# Minibinder variants against a TfoX N-terminal domain-containing protein

The target is a TfoX N-terminal domain-containing protein from Pseudomonadota.

Target sequence: MVAKSRKMIEGDVALSHGEELFAQLASFYATPQTEYPVERAKLFGFDCLRINGKVFAKLHNGHLVMKLPANRIEALVDSAQVSAYEHRGRVLKEWGVIESSKDIISLAEEARGFAGN

Starting binder sequence: MSLKEIMELLRKGGKKYGDKGVRELIKYVKKNPSDEVIKAIAELIKEVKEGFIPKRALKLINEEIQEDEKLMELMNEYEMKAAKIVEEEESQ

Here is the predicted structure of the unmutated complex.
Amino acid sequence: MVAKSRKMIEGDVALSHGEELFAQLASFYATPQTEYPVERAKLFGFDCLRINGKVFAKLHNGHLVMKLPANRIEALVDSAQVSAYEHRGRVLKEWGVIESSKDIISLAEEARGFAGN
Amino acid sequence: MSLKEIMELLRKGGKKYGDKGVRELIKYVKKNPSDEVIKAIAELIKEVKEGFIPKRALKLINEEIQEDEKLMELMNEYEMKAAKIVEEEESQ
Repeated sequence: MVAKSRKMIEGDVALSHGEELFAQLASFYATPQTEYPVERAKLFGFDCLRINGKVFAKLHNGHLVMKLPANRIEALVDSAQVSAYEHRGRVLKEWGVIESSKDIISLAEEARGFAGN
Repeated sequence: MSLKEIMELLRKGGKKYGDKGVRELIKYVKKNPSDEVIKAIAELIKEVKEGFIPKRALKLINEEIQEDEKLMELMNEYEMKAAKIVEEEESQ
């Protein structure tokens, strides 16, 4: 049994669903990248994924949040696939909260393409 | 306020001093983009890891930059450069 260190839980909080989803994305992008060098990093202490220095996914308050075009976020919220992301009472139109592991890689690839351009 | 004074506020911590330190850092960066900010952020990252500055400081910086895309891009670049400095110092 190969054990990657699973004690790398950020922030000393109980593991949330969003933290599990972020770990899934981080694992996917940790394989050797030949076309899209995705970097896992901390942006002022918060786990994130970057492409060409641009953040496209981040872990905020135990939630996986992805950057997508505003119209795409709106459609995904309307179909209940993504939840709106709010900060200090403001809805951030190009960010959405990912609640499910279904299609998470496909959505992350959309986000990477959007931020990378 | 000088970067030295801002760092002292961050070390004192708490809602009164630490939160003010974050606001002053953001204000400083908006007015005085410079390579000296990179060194200050590297020290901040290191001191949070070492327990001298509360992790709340990093959380608040992240929250402050969410509302301003240009500021977020600038701070993200500063943080990337600062993190490389910290990593190089640790990896030998």

All structures and changes in binding described here are predictions, not measurements.

Design 1. The mutations L58E and K59A, in binder helix 4, are together predicted to reduce affinity. Glu58 rests against target Phe44, which Leu58 only grazed, but Ala59 gives up the lysine's hydrogen bond to target Asn61. Binder Ile41 and Glu79 also lose their packing against Phe44. Either a charge beside an aromatic ring or the missing hydrogen bond could be responsible. The starting binder remains the baseline.

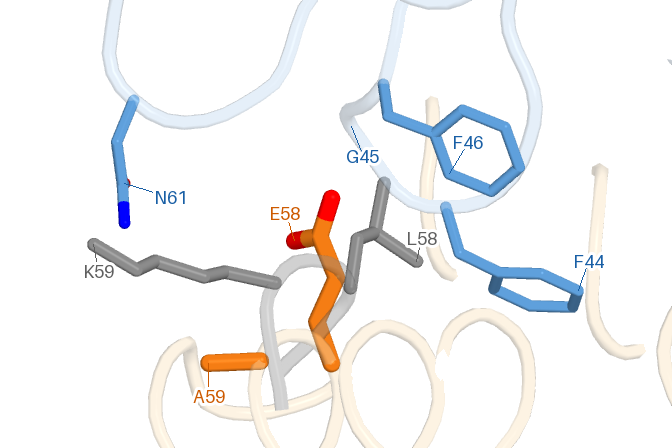
L58E and K59A near target Phe44, Gly45, Phe46 and Asn61, with old side chains in gray, new ones in orange and target residues in blue. In every panel, a dashed line is a polar contact in that particular model; the text follows the consensus of the predictions, so the two can differ.

Design 2. Variant I61Y with M80E has lower predicted affinity than the baseline. In helix 4, Tyr61 meets target Phe44 as the isoleucine did, but binder Ile65 and Met75 leave that ring while Ile45 and Val48 move onto it. In helix 5, Met80 lay against target Arg50 and Gly53; Glu80 forms a salt bridge with Arg50 but sits near the like charge of target Glu39. Repulsion or rearranged packing may outweigh the new bridge.

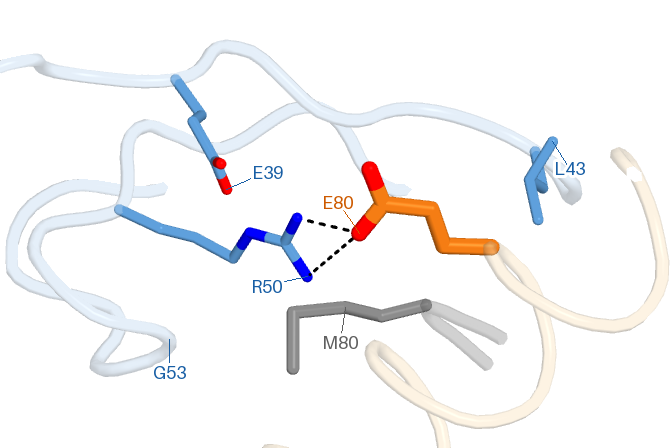
M80E with target Glu39, Leu43, Arg50 and Gly53.

Design 3. Versus the baseline, the I65W variant is predicted to be the weaker binder. Ile65, in helix 4, lies against target Phe44. The variant cannot be placed reliably on the target, so its contacts are unknown, though the indole may be too bulky for a spot shared with several other binder side chains.

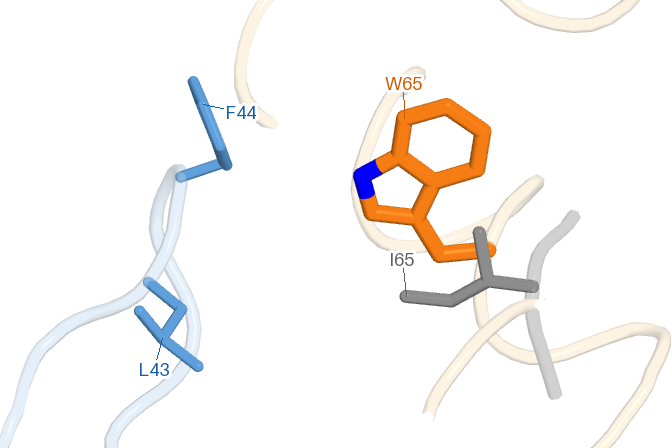
I65W with target Leu43 and Phe44.

Design 4. For the variant with E79Y and M80E, both in helix 5, predicted affinity falls relative to the baseline. Glu79 packs against target Leu43 and Phe44 and pairs with target Arg50, which binder Met80 also touches. The variant has no dependable binding pose. Losing the Glu79 salt bridge or the Met80 packing could account for the decline.

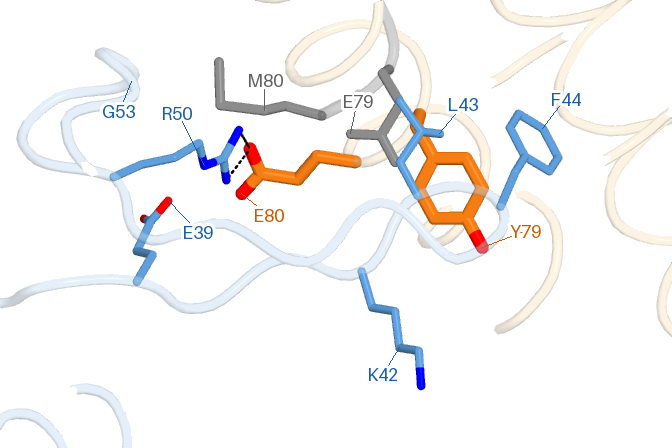
E79Y and M80E with target Glu39, Leu43, Phe44, Arg50 and Gly53.

Design 5. The binder with E67T is predicted to outbind the baseline. Glu67, in helix 4, touched target His87 and Arg88 and made a salt bridge with the latter. Thr67 keeps only the His87 contact, while binder Ile65 gains packing against target Phe46. A shorter side chain may fit this target loop well enough to offset the lost bridge. E67T is carried into the new baseline.

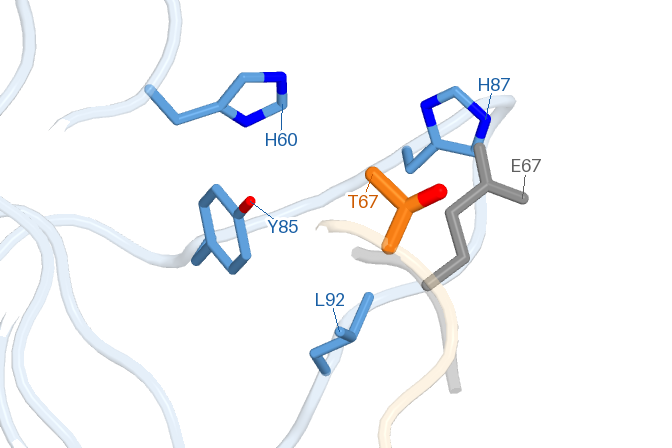
E67T, with the old binder laid onto the new pose, near target His60, Tyr85, His87 and Leu92.

Design 6. Together, Q66I and T67H in helix 4 are predicted to reduce affinity sharply. Gln66 touched target Phe46, Lys58 and His60 and had a backbone hydrogen bond with Lys58; Ile66 retains only the packing against Lys58 and His60. His67 stays against target His87 and adds hydrogen bonds to it and, through the backbone, to target Arg90. A branched nonpolar residue at 66 or extra bulk at 67 may cost more than these bonds return.

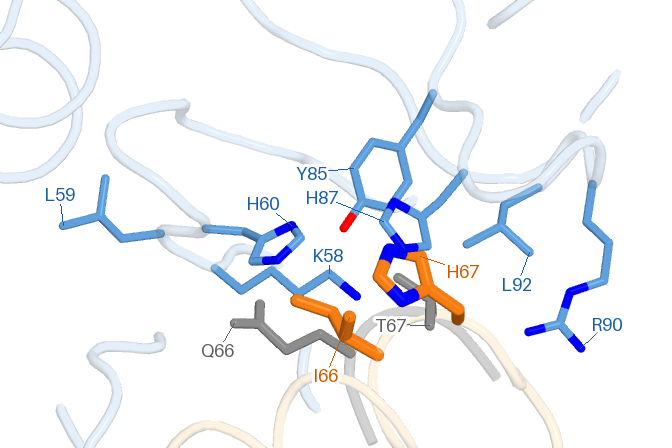
Q66I and T67H with target Lys58, His60, His87 and Arg90.

Design 7. Variant N62Y with Q66S, both in helix 4, has higher predicted affinity than the baseline. Asn62 touched target Phe46 and hydrogen-bonded to the backbone of target Phe44. The larger Tyr62 spans target Leu43, Phe46 and His60, while Ser66 gives up the glutamine's contacts and only brushes the target. Binder Leu58 and Lys59 also settle against Phe44 and Phe46, respectively. The serine may leave room for the ring, but their effects cannot be separated here. Both join E67T in the baseline.

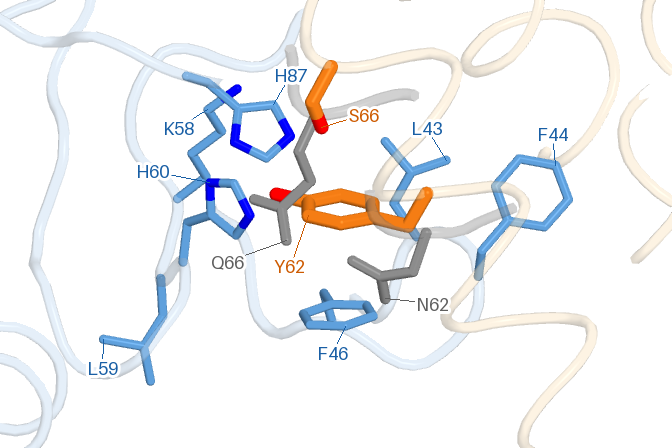
N62Y and Q66S with target Leu43, Phe44, Phe46, Lys58 and His60.

Design 8. Versus the baseline, the Y62E variant is expected to be a much weaker binder. Glu62 still touches target Phe46 but loses the tyrosine's contacts with target Leu43 and His60, and binder Met72 also comes away from Leu43. This largely nonpolar patch appears to suit a broad ring better than a carboxylate.

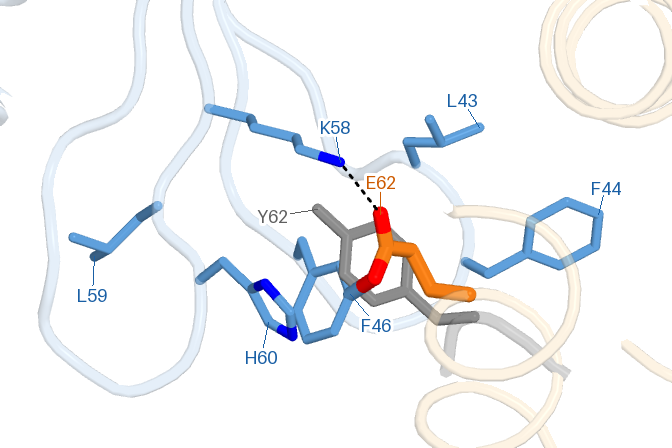
Y62E with target Leu43, Phe46, Lys58 and His60.

Design 9. For the N76Q variant, predicted affinity falls steeply from the baseline. Asn76, in helix 5, touches target Leu43 and hydrogen-bonds to target Arg50 and the backbone of target Gly53. No reliable pose emerges with glutamine. Because it carries the same amide one methylene farther out, the site probably depends on exact reach.

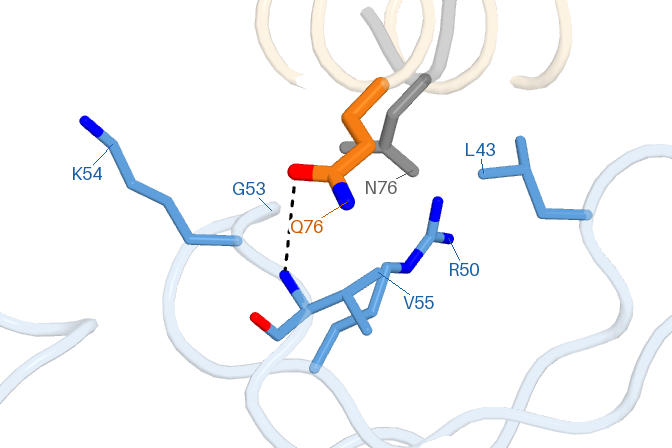
N76Q with target Leu43, Arg50, Gly53 and Val55.

Design 10. The binder with Y62D is predicted to underperform the baseline by a wide margin. Asp62 keeps contact with target Phe46 and gains a salt bridge to target Lys58 and a hydrogen bond to target His60. However, it lacks the tyrosine's packing against His60 and target Leu43. Even with polar partners available, a small acid seems a poor substitute for the ring.

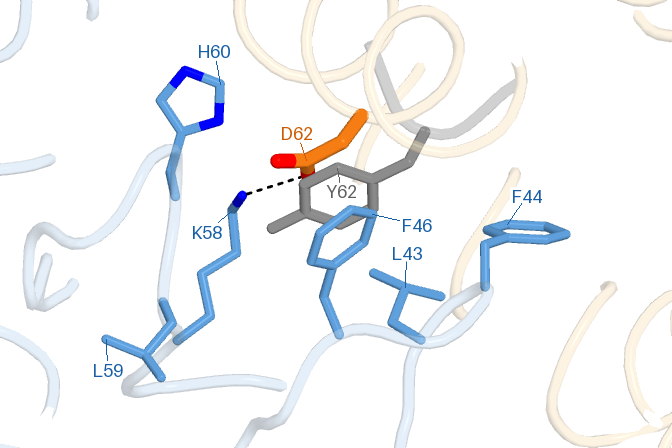
Y62D with target Leu43, Phe46, Lys58 and His60.

Design 11. The combination of Y62Q and N76D is computed to be strongly affinity-reducing. Its placement on the target is uncertain, so only the old contacts offer clues. Gln62 removes the ring that covered target Leu43, Phe46 and His60. Asp76 keeps the asparagine's length but lacks its hydrogen-bond donor, which the backbone of target Gly53 may need. Either mutation could dominate.

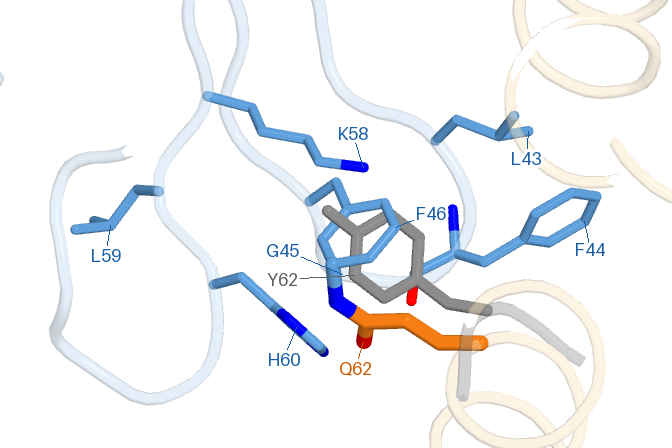
Y62Q with target Leu43, Phe44, Phe46 and His60.

Design 12. Variant N76E has far lower predicted affinity than the baseline. An acid could in principle pair with target Arg50, but no trustworthy pose is found. Like glutamine, glutamate is longer than asparagine and probably cannot reproduce its link between Arg50 and the backbone of target Gly53.

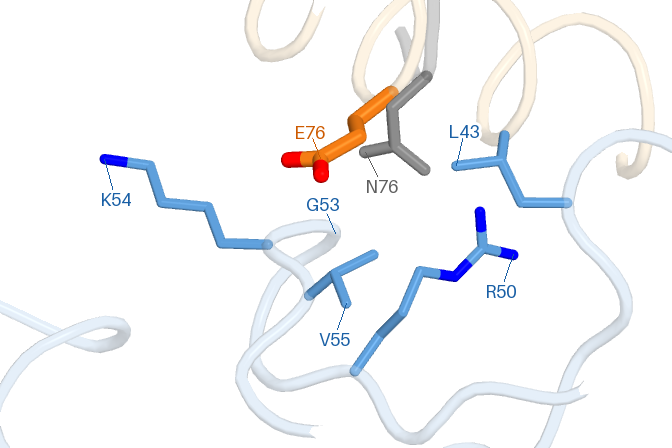
N76E with target Leu43, Arg50, Gly53 and Val55.

Design 13. Versus the baseline, the variant with E69W and N76H, both in helix 5, is predicted to bind far more weakly. Glu69 made a salt bridge with target Lys67, and both packed against and hydrogen-bonded to target Trp95. Tryptophan removes that charge, while histidine puts a ring where Asn76 met target Arg50 and Gly53. The new contacts are unresolved, although the other results at 76 suggest that N76H contributes.

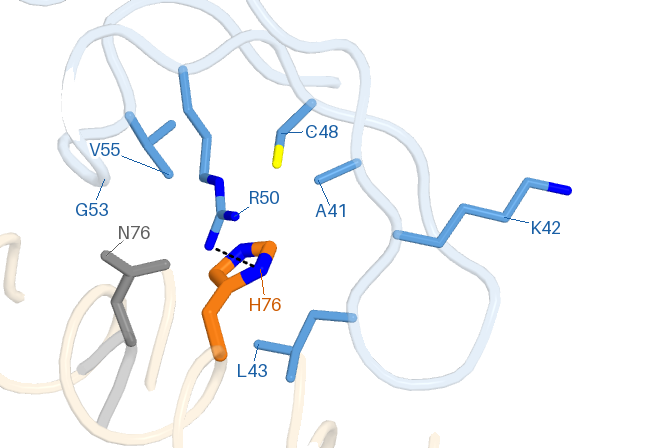
N76H with target Leu43, Cys48, Arg50 and Gly53.

Design 14. For the E79I variant, modelled affinity drops far below the baseline. Glu79 combines packing against target Leu43 and Phe44 with a salt bridge to target Arg50. Isoleucine has no settled pose here. It offers nonpolar surface without the charge or reach of glutamate, which suggests that hydrophobicity alone is insufficient.

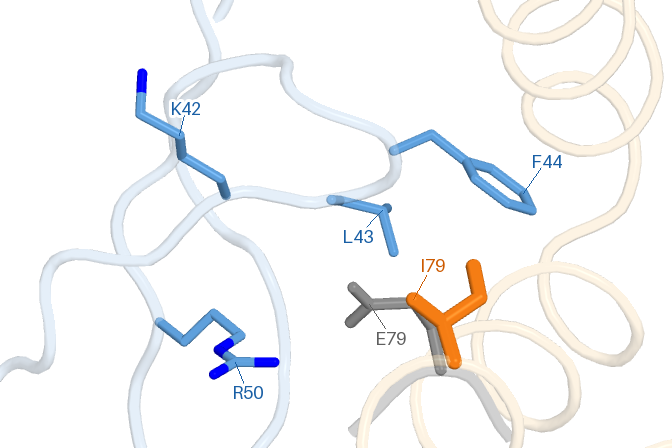
E79I with target Lys42, Leu43, Phe44 and Arg50.

Design 15. The binder with I61W and E79M falls far short of the baseline in predicted binding. The complex cannot be modelled with confidence. Tryptophan may crowd target Phe44, where Ile61 packed, and methionine is long and flexible but cannot replace the salt bridge to target Arg50. Neither mutation is tested alone.

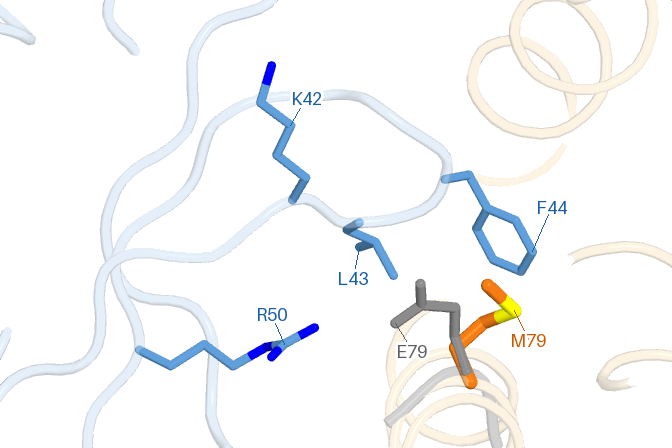
E79M, with the variant laid onto the earlier design's pose, near target Lys42, Leu43, Phe44 and Arg50.

Design 16. The helix 4 mutation E64Q is predicted to be affinity-reducing. Glu64 forms a salt bridge with target Arg88, whereas Gln64 makes no lasting contact. Nearby, binder Ser66 gains a hydrogen bond to target His87, and binder Glu63 loses packing against target His60. Glutamine and glutamate are similar in size, so the missing charge is the likely cause.

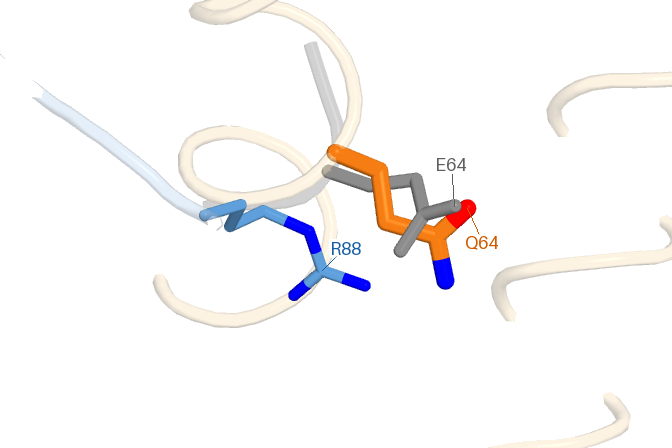
E64Q with target Arg88.

Design 17. Variant T67S has higher predicted affinity than the baseline. Ser67 keeps the threonine's contacts with target His87 and Arg88 and adds a backbone hydrogen bond with target Arg90. Binder Ser66 now hydrogen-bonds to target Lys58, and binder Ile41 and Ile65 reach target Phe44 and Leu43, respectively, although binder Asn76 leaves Leu43. Removing a methyl group may let helix 4 sit more snugly. Ser67 enters the baseline.

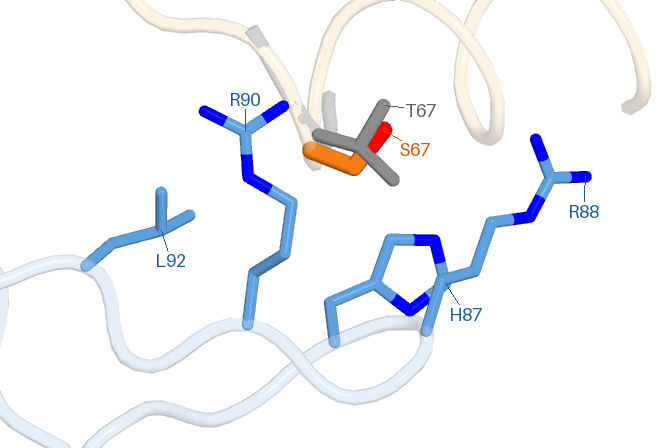
T67S with target His87, Arg88, Arg90 and Leu92.

Design 18. Versus the baseline, the variant with E64Q and S66M is expected to be the weaker binder by far. Gln64 again loses the salt bridge to target Arg88. Met66 trades the serine's hydrogen bond to target Lys58 for packing against Lys58 and target His60, and binder Met72 shifts from target Leu43 and Val55 to Trp95. E64Q alone costs less on the previous baseline, so the larger residue at 66 probably adds to the loss.

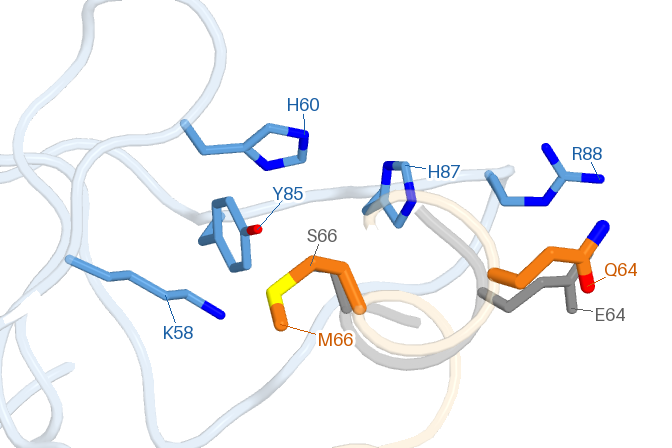
S66M and E64Q with target Lys58, His60, His87 and Arg88.

Design 19. For the variant with S67E and E73P, predicted affinity falls sharply relative to the baseline. Glu67 regains a salt bridge with target Arg88 but loses the backbone hydrogen bond with target Arg90. In helix 5, Pro73 removes a salt bridge to target Lys67, and binder Glu69 loses its own bridge to that lysine. Proline may distort the helix, and the earlier comparison with threonine suggests that Glu67 also carries a cost. Neither mutation is kept.

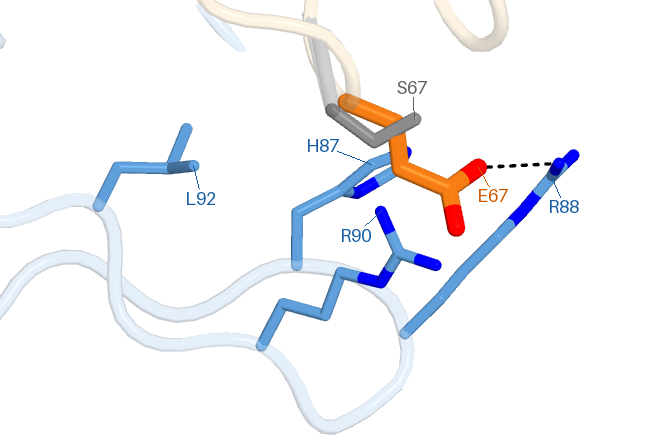
S67E with target His87, Arg88, Arg90 and Leu92.

The best binder overall is design 17, which differs from the start by N62Y, Q66S and E67S. It is predicted to bind far better than the starting binder, and its interface is modelled with confidence.

Final sequence: MSLKEIMELLRKGGKKYGDKGVRELIKYVKKNPSDEVIKAIAELIKEVKEGFIPKRALKLIYEEISSDEKLMELMNEYEMKAAKIVEEEESQ

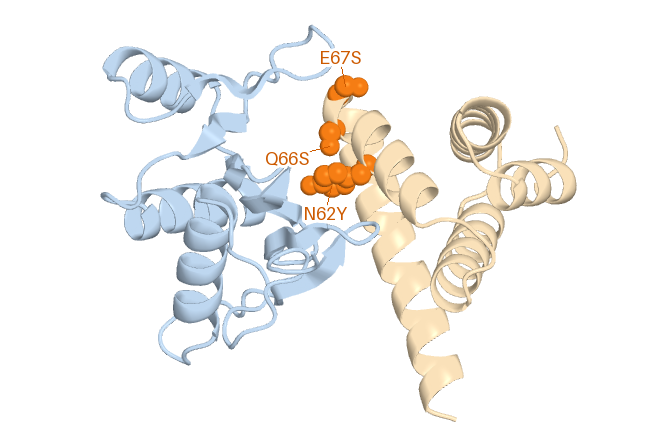
The whole final complex, with the target in pale blue, the binder in pale orange and the side chains that differ from the start as orange spheres.

The predictions favor a binder whose helices 4 and 5 cover target Leu43, Phe44 and Phe46 and make polar contacts around that patch. On helix 4, this means tyrosine at 62, glutamate at 64 to pair with target Arg88, and a small residue at 67, where serine ranks above threonine and threonine above glutamate. Serine at 66 works alongside Tyr62, though it is never tested alone. Isoleucine at 61 and 65 fares better against target Phe44 than the aromatics tried, with only the change at 65 isolated.

On helix 5, the predictions favor asparagine at 76, linking target Arg50 and Gly53, and glutamate at 79, combining packing with a salt bridge to Arg50. Binder Met80, and Glu69 and Glu73 facing target Lys67, also seem worth keeping, though the evidence comes from paired mutations. The changes to avoid are acids at 62, longer side chains at 76, loss of charge at 64 or 79, added bulk at 65 to 67 and, probably, proline within helix 5. Against this target, a new salt bridge or hydrogen bond is not enough to raise predicted affinity if the side chain fits poorly.